# Substitutions in a minibinder against BamMC406_1480

The target was the UPF0303 protein BamMC406_1480 from Burkholderia ambifaria.

Target sequence: MDIAHDLQSIGAQEQALVFPHFDPARAWALGNRMHALATARGHAIAIDIVTFGQPLFYAALAGATPDNADWVRRKRNVVAHFRRSSYAIGLRMQQAGASLADKHGLPLSDYSPHGGSFPLTVAGAGVIGSITASGLPQRADHEFVVEALCAELGQDYAALALARS

Starting binder sequence: SLSRAEAEELRREYEEARERLLRMLSEARGDEARAERITRVLAAFDFLREQLVRAQRGEASPETIESFEFYVVFFE

This is the structural model for those sequences.
Amino acid sequence: MDIAHDLQSIGAQEQALVFPHFDPARAWALGNRMHALATARGHAIAIDIVTFGQPLFYAALAGATPDNADWVRRKRNVVAHFRRSSYAIGLRMQQAGASLADKHGLPLSDYSPHGGSFPLTVAGAGVIGSITASGLPQRADHEFVVEALCAELGQDYAALALARS
Amino acid sequence: SLSRAEAEELRREYEEARERLLRMLSEARGDEARAERITRVLAAFDFLREQLVRAQRGEASPETIESFEFYVVFFE
Repeated sequence: MDIAHDLQSIGAQEQALVFPHFDPARAWALGNRMHALATARGHAIAIDIVTFGQPLFYAALAGATPDNADWVRRKRNVVAHFRRSSYAIGLRMQQAGASLADKHGLPLSDYSPHGGSFPLTVAGAGVIGSITASGLPQRADHEFVVEALCAELGQDYAALALARS
Repeated sequence: SLSRAEAEELRREYEEARERLLRMLSEARGDEARAERITRVLAAFDFLREQLVRAQRGEASPETIESFEFYVVFFE
């Protein structure tokens, strides 16, 4: 795994995966897309879409647990704080040899810089929330969200996906 | 999933890393900034340990296992 290359790829994902408009109807459509994709793949995950301060979609698929719900919360808090995907922040911390508690004073009881939460970005408004999955290894959680966003926005996932490891 | 042997090895590594951090904290006496930093790292480490213990009462998520293994290795 090449951290610098992955960070560059995630930056491209964040710049490309921008909604022209977003509202609760769009969140419902995206959430159902993610649920259908997870169901087809047999993923035991939790799915979460929020704007900051407002929950818009939550689903726990068969096999998901309260552990997944808590991972969702802790990962989306990273996006809310940094306005970047939780995987990008985790890779930056790994690169620096540091933790959020150590470097930023952010407790891991509330902030988990692990892949699976992605900024909900709207053109002209910036990052207004997050789209989160929990229940897979972190690279797979991150890429699941990215793949679903590519399908929702008509973007080519093969072009935006992280390199195969 | 985490086998019994893997869980016991992770606990041993956790105890060793935690003991090192406690020694570092003792050595940081008089250096308030360093002591505060080490204290925050210890709190993060203990939180991850607690998450693993709770998950062992049911299935541990892959994120929980990844997180614990990362911090044990990070502090070695």

All structures and effects on binding described here came from computation, not experiment.

1. R40Y, in the binder's second helix, was predicted to be tolerated, with no gain. Neither arginine nor tyrosine gave a binder that could be placed reliably on the target, so no contacts could be compared. The starting design remained the current lead.

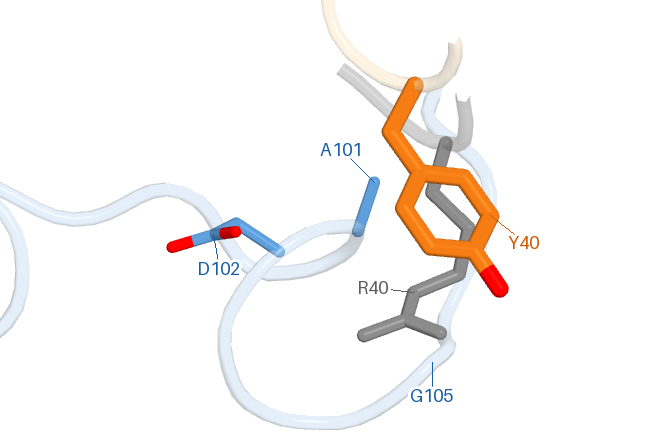
R40Y, with the old side chain gray, the new one orange, and target residues A101, D102 and G105 blue. Throughout, dashed lines are the polar contacts of just the one model drawn; the text follows the consensus of the predictions, so the two can differ.

2. P62Y, T64N and Y71M, all in the third helix, were together predicted to weaken binding. The binder's position stayed uncertain, leaving the decline unexplained, and the mutant was discarded.

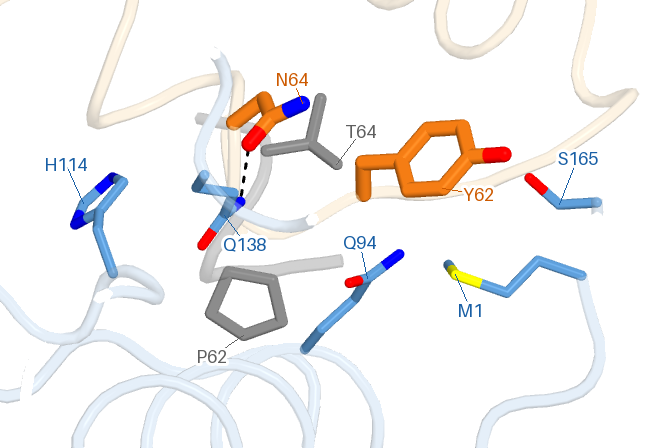
P62Y and T64N, with the old binder overlaid on the new pose, and target Q94, H114 and Q138.

3. R40E was predicted to be damaging. It reversed a charge on the second helix, but without a dependable model of the complex, no particular repulsion could be blamed. Arginine was retained.

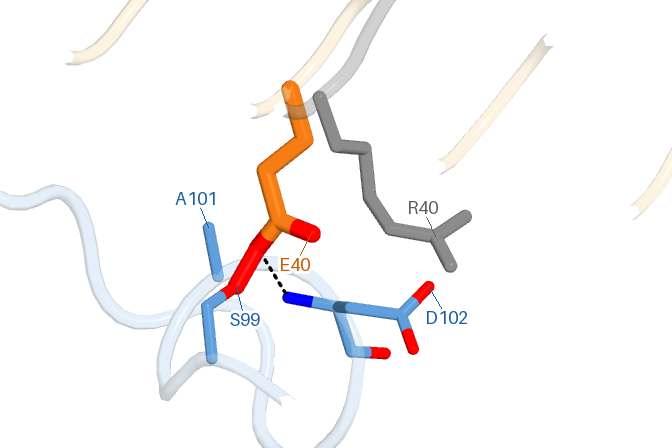
R40E, with the old binder overlaid on the new pose, and target S99, A101 and D102.

4. S67E, in the third helix, was predicted to strengthen binding. The binder now took up a well-defined position, where E67 formed a salt bridge with target R74, hydrogen-bonded to target S112, and lay against target W71 and L108. Glutamate probably supplied both the reach and the negative charge that serine lacked. This mutant became the current lead.

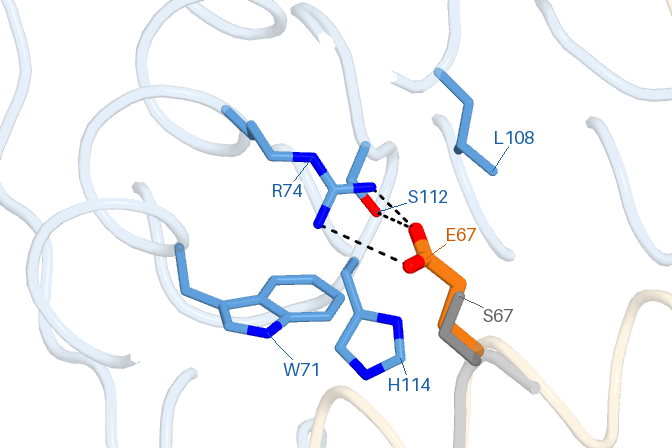
S67E among target W71, R74, L108, S112 and H114.

5. V41L in the second helix, with F74L and F75I in the third, was predicted to be advantageous. Binder L41 still touched target D102, and L74 lay against target G97 and A98 as phenylalanine had. I75 lost its predecessor's marginal contact with target D102. Such similar contacts did not explain the gain, and all three substitutions were carried forward.

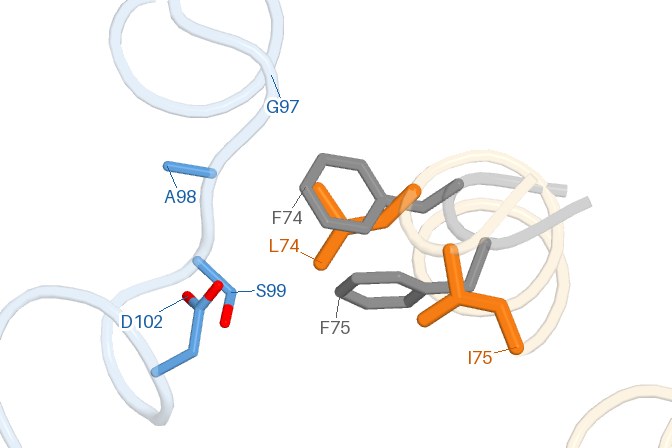
F74L and F75I beside target G97, A98, S99 and D102.

6. The combination L41A, F45H, P62E and V73R was predicted to weaken binding greatly. In the current lead, L41 met target D102, and P62, early in the third helix, rested on target G135, L136 and P137. Binder F45 and V73 had no lasting contacts. The mutant could not be placed reliably, perhaps because leucine and proline packing was lost, and it was dropped.

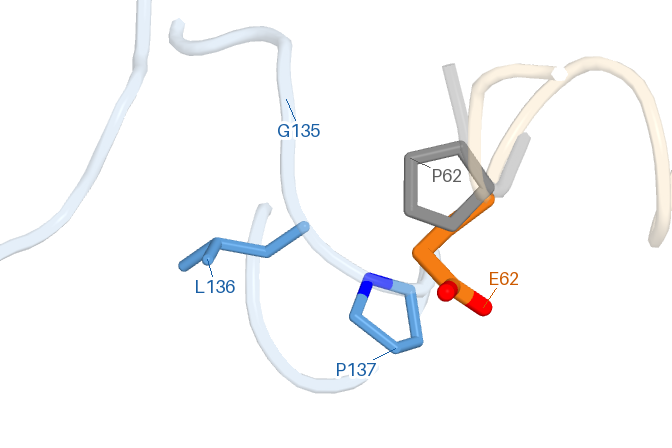
P62E with target G135, L136 and P137.

7. A7G and Y14R in the first helix, with L52I in the second, were predicted to be severely damaging. None of these positions steadily touched the target before or after. Elsewhere, binder R40 exchanged its packing and hydrogen bond with target D102 for a salt bridge, and binder L41 lost contact with that residue. The effect may have been indirect, since glycine tends to destabilize helices, but the contacts identified no cause. The current lead was kept.

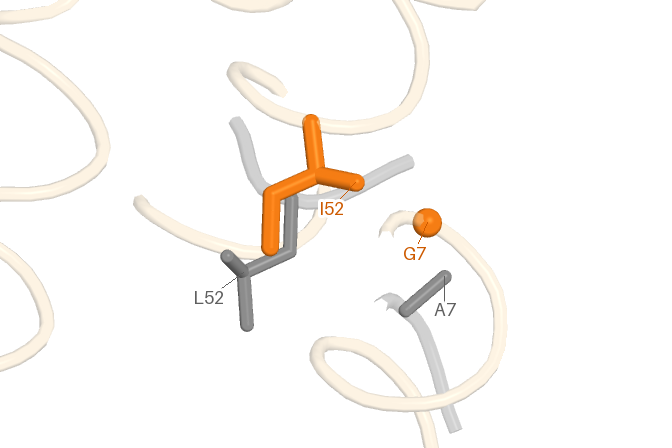
A7G and L52I, with no target residue near enough to draw.

8. For L48F, R54N and Y71F, the prediction was much weaker binding. Binder F48 still met target L108, and F71 kept tyrosine's contacts with target S99 and L108. However, the shorter, neutral N54 lost arginine's packing and salt bridge with target D67, and binder E67 no longer lay against target L108. Lost charge pairing or crowding by the larger F48 could have contributed. None of the substitutions was retained.

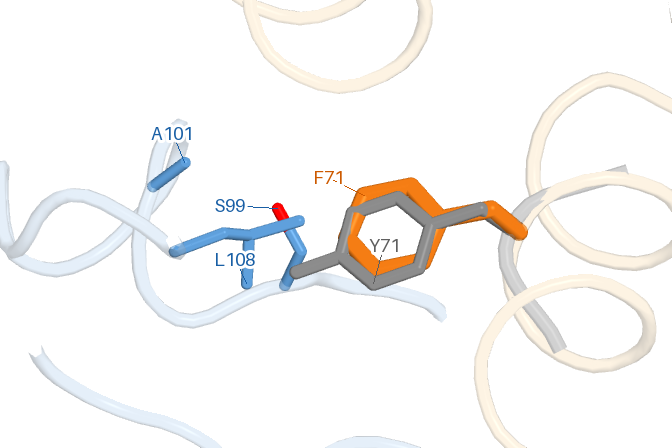
Y71F beside target S99, A101 and L108.

9. L48D, in the second helix, was predicted to be highly damaging. Leucine had made a hydrophobic contact with target L108, whereas the aspartate mutant had no well-defined binding position. A short, charged side chain probably both removed that packing and was costly to bury. Leucine stayed.

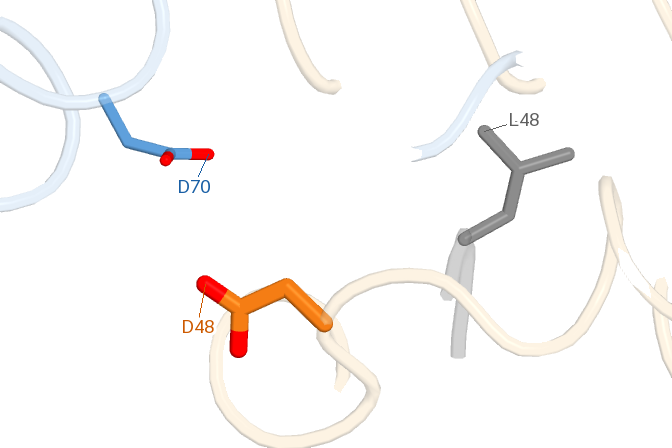
L48D, with the old binder overlaid on the new pose, and target D70.

10. E59N and S61Y, in the loop before the third helix, with E63R and T64H in that helix, were predicted to weaken binding sharply. Binder E59 had only grazed the target, but S61 had hydrogen-bonded to target D67 and W71, and binder T64 to the same tryptophan. Binder E63 had formed a salt bridge with target K75 and hydrogen bonds to target S134 and the G135 backbone. Reversing its charge plausibly disrupted this network, although the other substitutions may have shared the blame. The mutant lacked a reliable placement and was discarded.

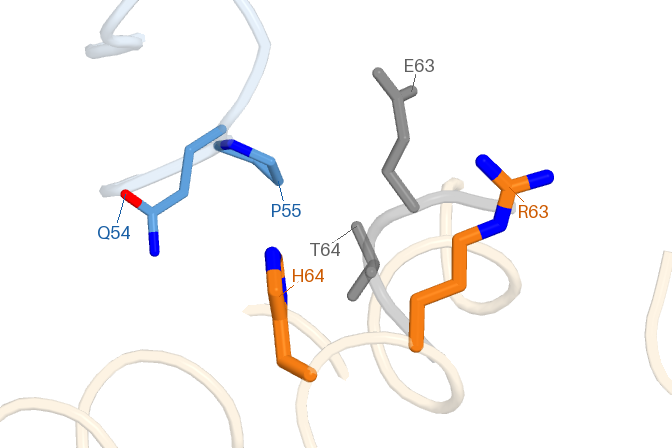
E63R and T64H, with the old binder overlaid on the new pose, and target Q54 and P55.

11. E19A, L52I, Q56L and V73S, spread over all three helices, were predicted to be advantageous. Neither the old nor the new residues made lasting target contacts. In the binder's loop, however, E59 came to rest on target P66 and S61 gained a backbone hydrogen bond to target T65. Binder R40 also traded its earlier contacts with target D102 for a salt bridge. The substitutions may have adjusted how the binder sat, though none could be credited alone. This mutant became the current lead.

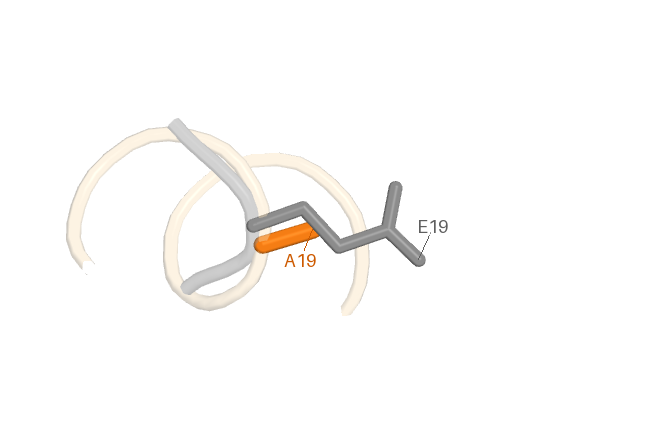
E19A, with the old binder overlaid on the new pose and no target residue near enough to draw.

12. E13R and Y14R in the first helix, with I65R in the third, were predicted to be tolerated. These positions stayed out of steady contact, which probably let them accept the added positive charge. Binder Q51 and R54 gained polar interactions with target D67, while contacts with target T65, P66 and L108 were lost elsewhere. The current lead was unchanged.

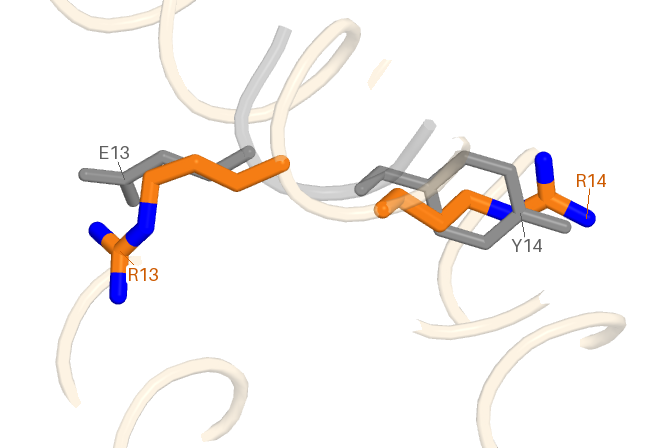
E13R and Y14R, with no target residue near enough to draw.

13. A mutant carrying L56V, P62E and F70R was predicted to bind far more weakly. Position 56 remained off the interface, and E62 met target P137 where proline had only brushed target G135. Binder R70 kept phenylalanine's contacts with target M93 and Q94 and added a hydrogen bond to the target G90 backbone, but the binder's loop lost contacts with target T65 and P66. Placing charges against nonpolar methionine and proline may have cost more than the new contacts returned. The mutant was set aside.

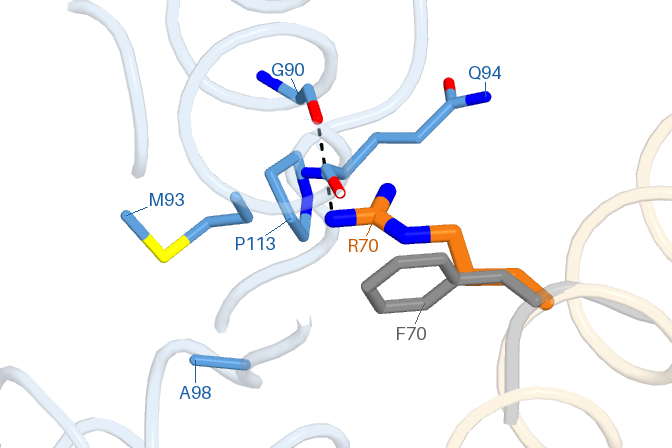
F70R among target G90, M93, Q94, A98 and P113.

14. L74Y, in the third helix, was predicted to be damaging. Leucine had fitted against the target loop at G97, A98 and S99. Tyrosine left G97 and reached target D102 with a hydrogen bond, while binder R40 lost its salt bridge to that aspartate and the binder's loop lost contacts with target T65 and P66. The larger ring probably shifted the binder unfavorably, and leucine was kept.

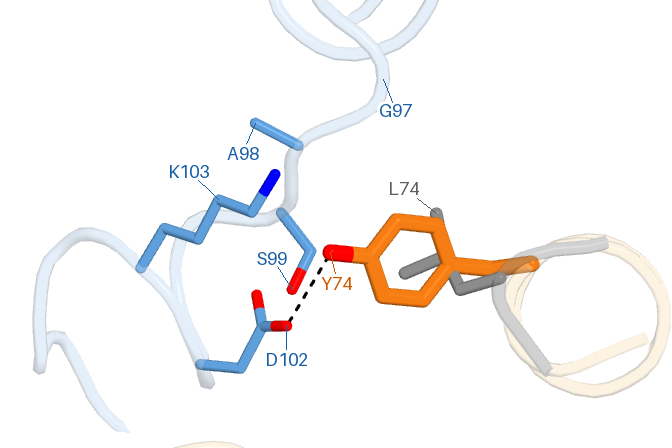
L74Y beside target G97, A98, S99, D102 and K103.

15. The loop substitution E59M was predicted to be neutral. Methionine lay against target P66 just as glutamate had, suggesting that this contact needed the side chain's carbon atoms more than its charge. The current lead retained E59.

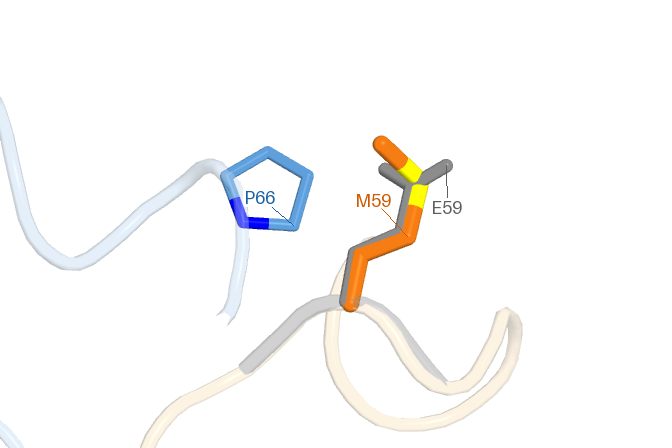
E59M beside target P66.

16. Together, R37Y, F47E, E66Y and L74T were predicted to be very damaging. Binder R37 had been peripheral, but F47 had rested on target R74, L108 and S109. Binder E66 had hydrogen-bonded to target H114 and the Q138 backbone, and binder L74 had covered target G97 to S99. The mutant could not be positioned with confidence, probably because several contact sites changed at once, and it was rejected.

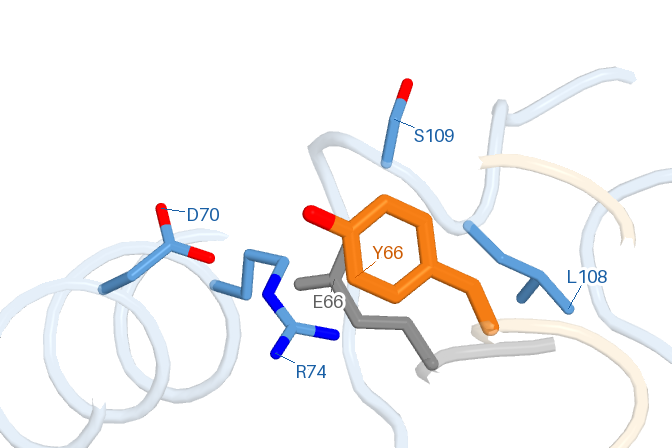
E66Y, with the old binder overlaid on the new pose, and target D70, R74, L108 and S109.

The best design overall was mutant 11, which carried E19A, V41L, L52I, Q56L, S67E, V73S, F74L and F75I and was predicted to bind far better than the starting design.

Final binder sequence: SLSRAEAEELRREYEEARARLLRMLSEARGDEARAERITRLLAAFDFLREQIVRALRGEASPETIEEFEFYVSLIE

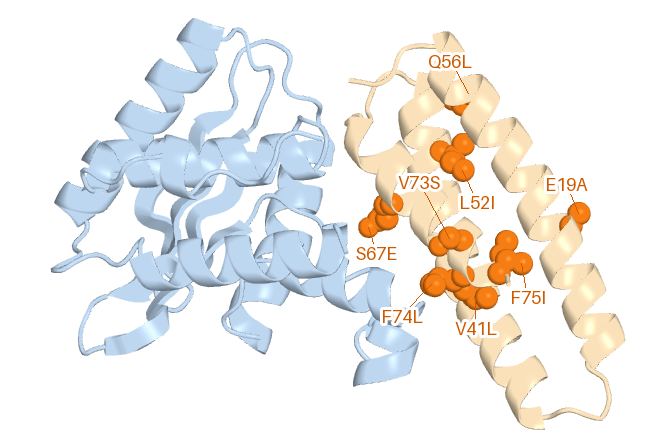
The final complex, with the target pale blue, the binder pale orange, and side chains that differ from the start as orange spheres.

Against this target, the predictions favored a third helix bearing glutamates: E67 facing target R74 and S112, E63 facing target K75 and S134, and E66 facing target H114 and Q138. Only E67 was tested by itself. Around these, they favored hydrophobic or aromatic side chains, with binder F47, L48 and Y71 against target L108, F70 against target M93, and L74 against target G97 to S99. Binder R40 paired with target D102, binder R54 met target D67, and binder S61 made backbone hydrogen bonds to target T65 and D67, while position 59 accepted glutamate or methionine. The clearest substitutions to avoid were aspartate at binder position 48 and, less severely, tyrosine at 74. Glutamate at 40 was also disfavored, though only in the poorly defined starting complex, and the case against glutamate at 47 or 62 and arginine at 63 or 70 rested on combined mutants alone.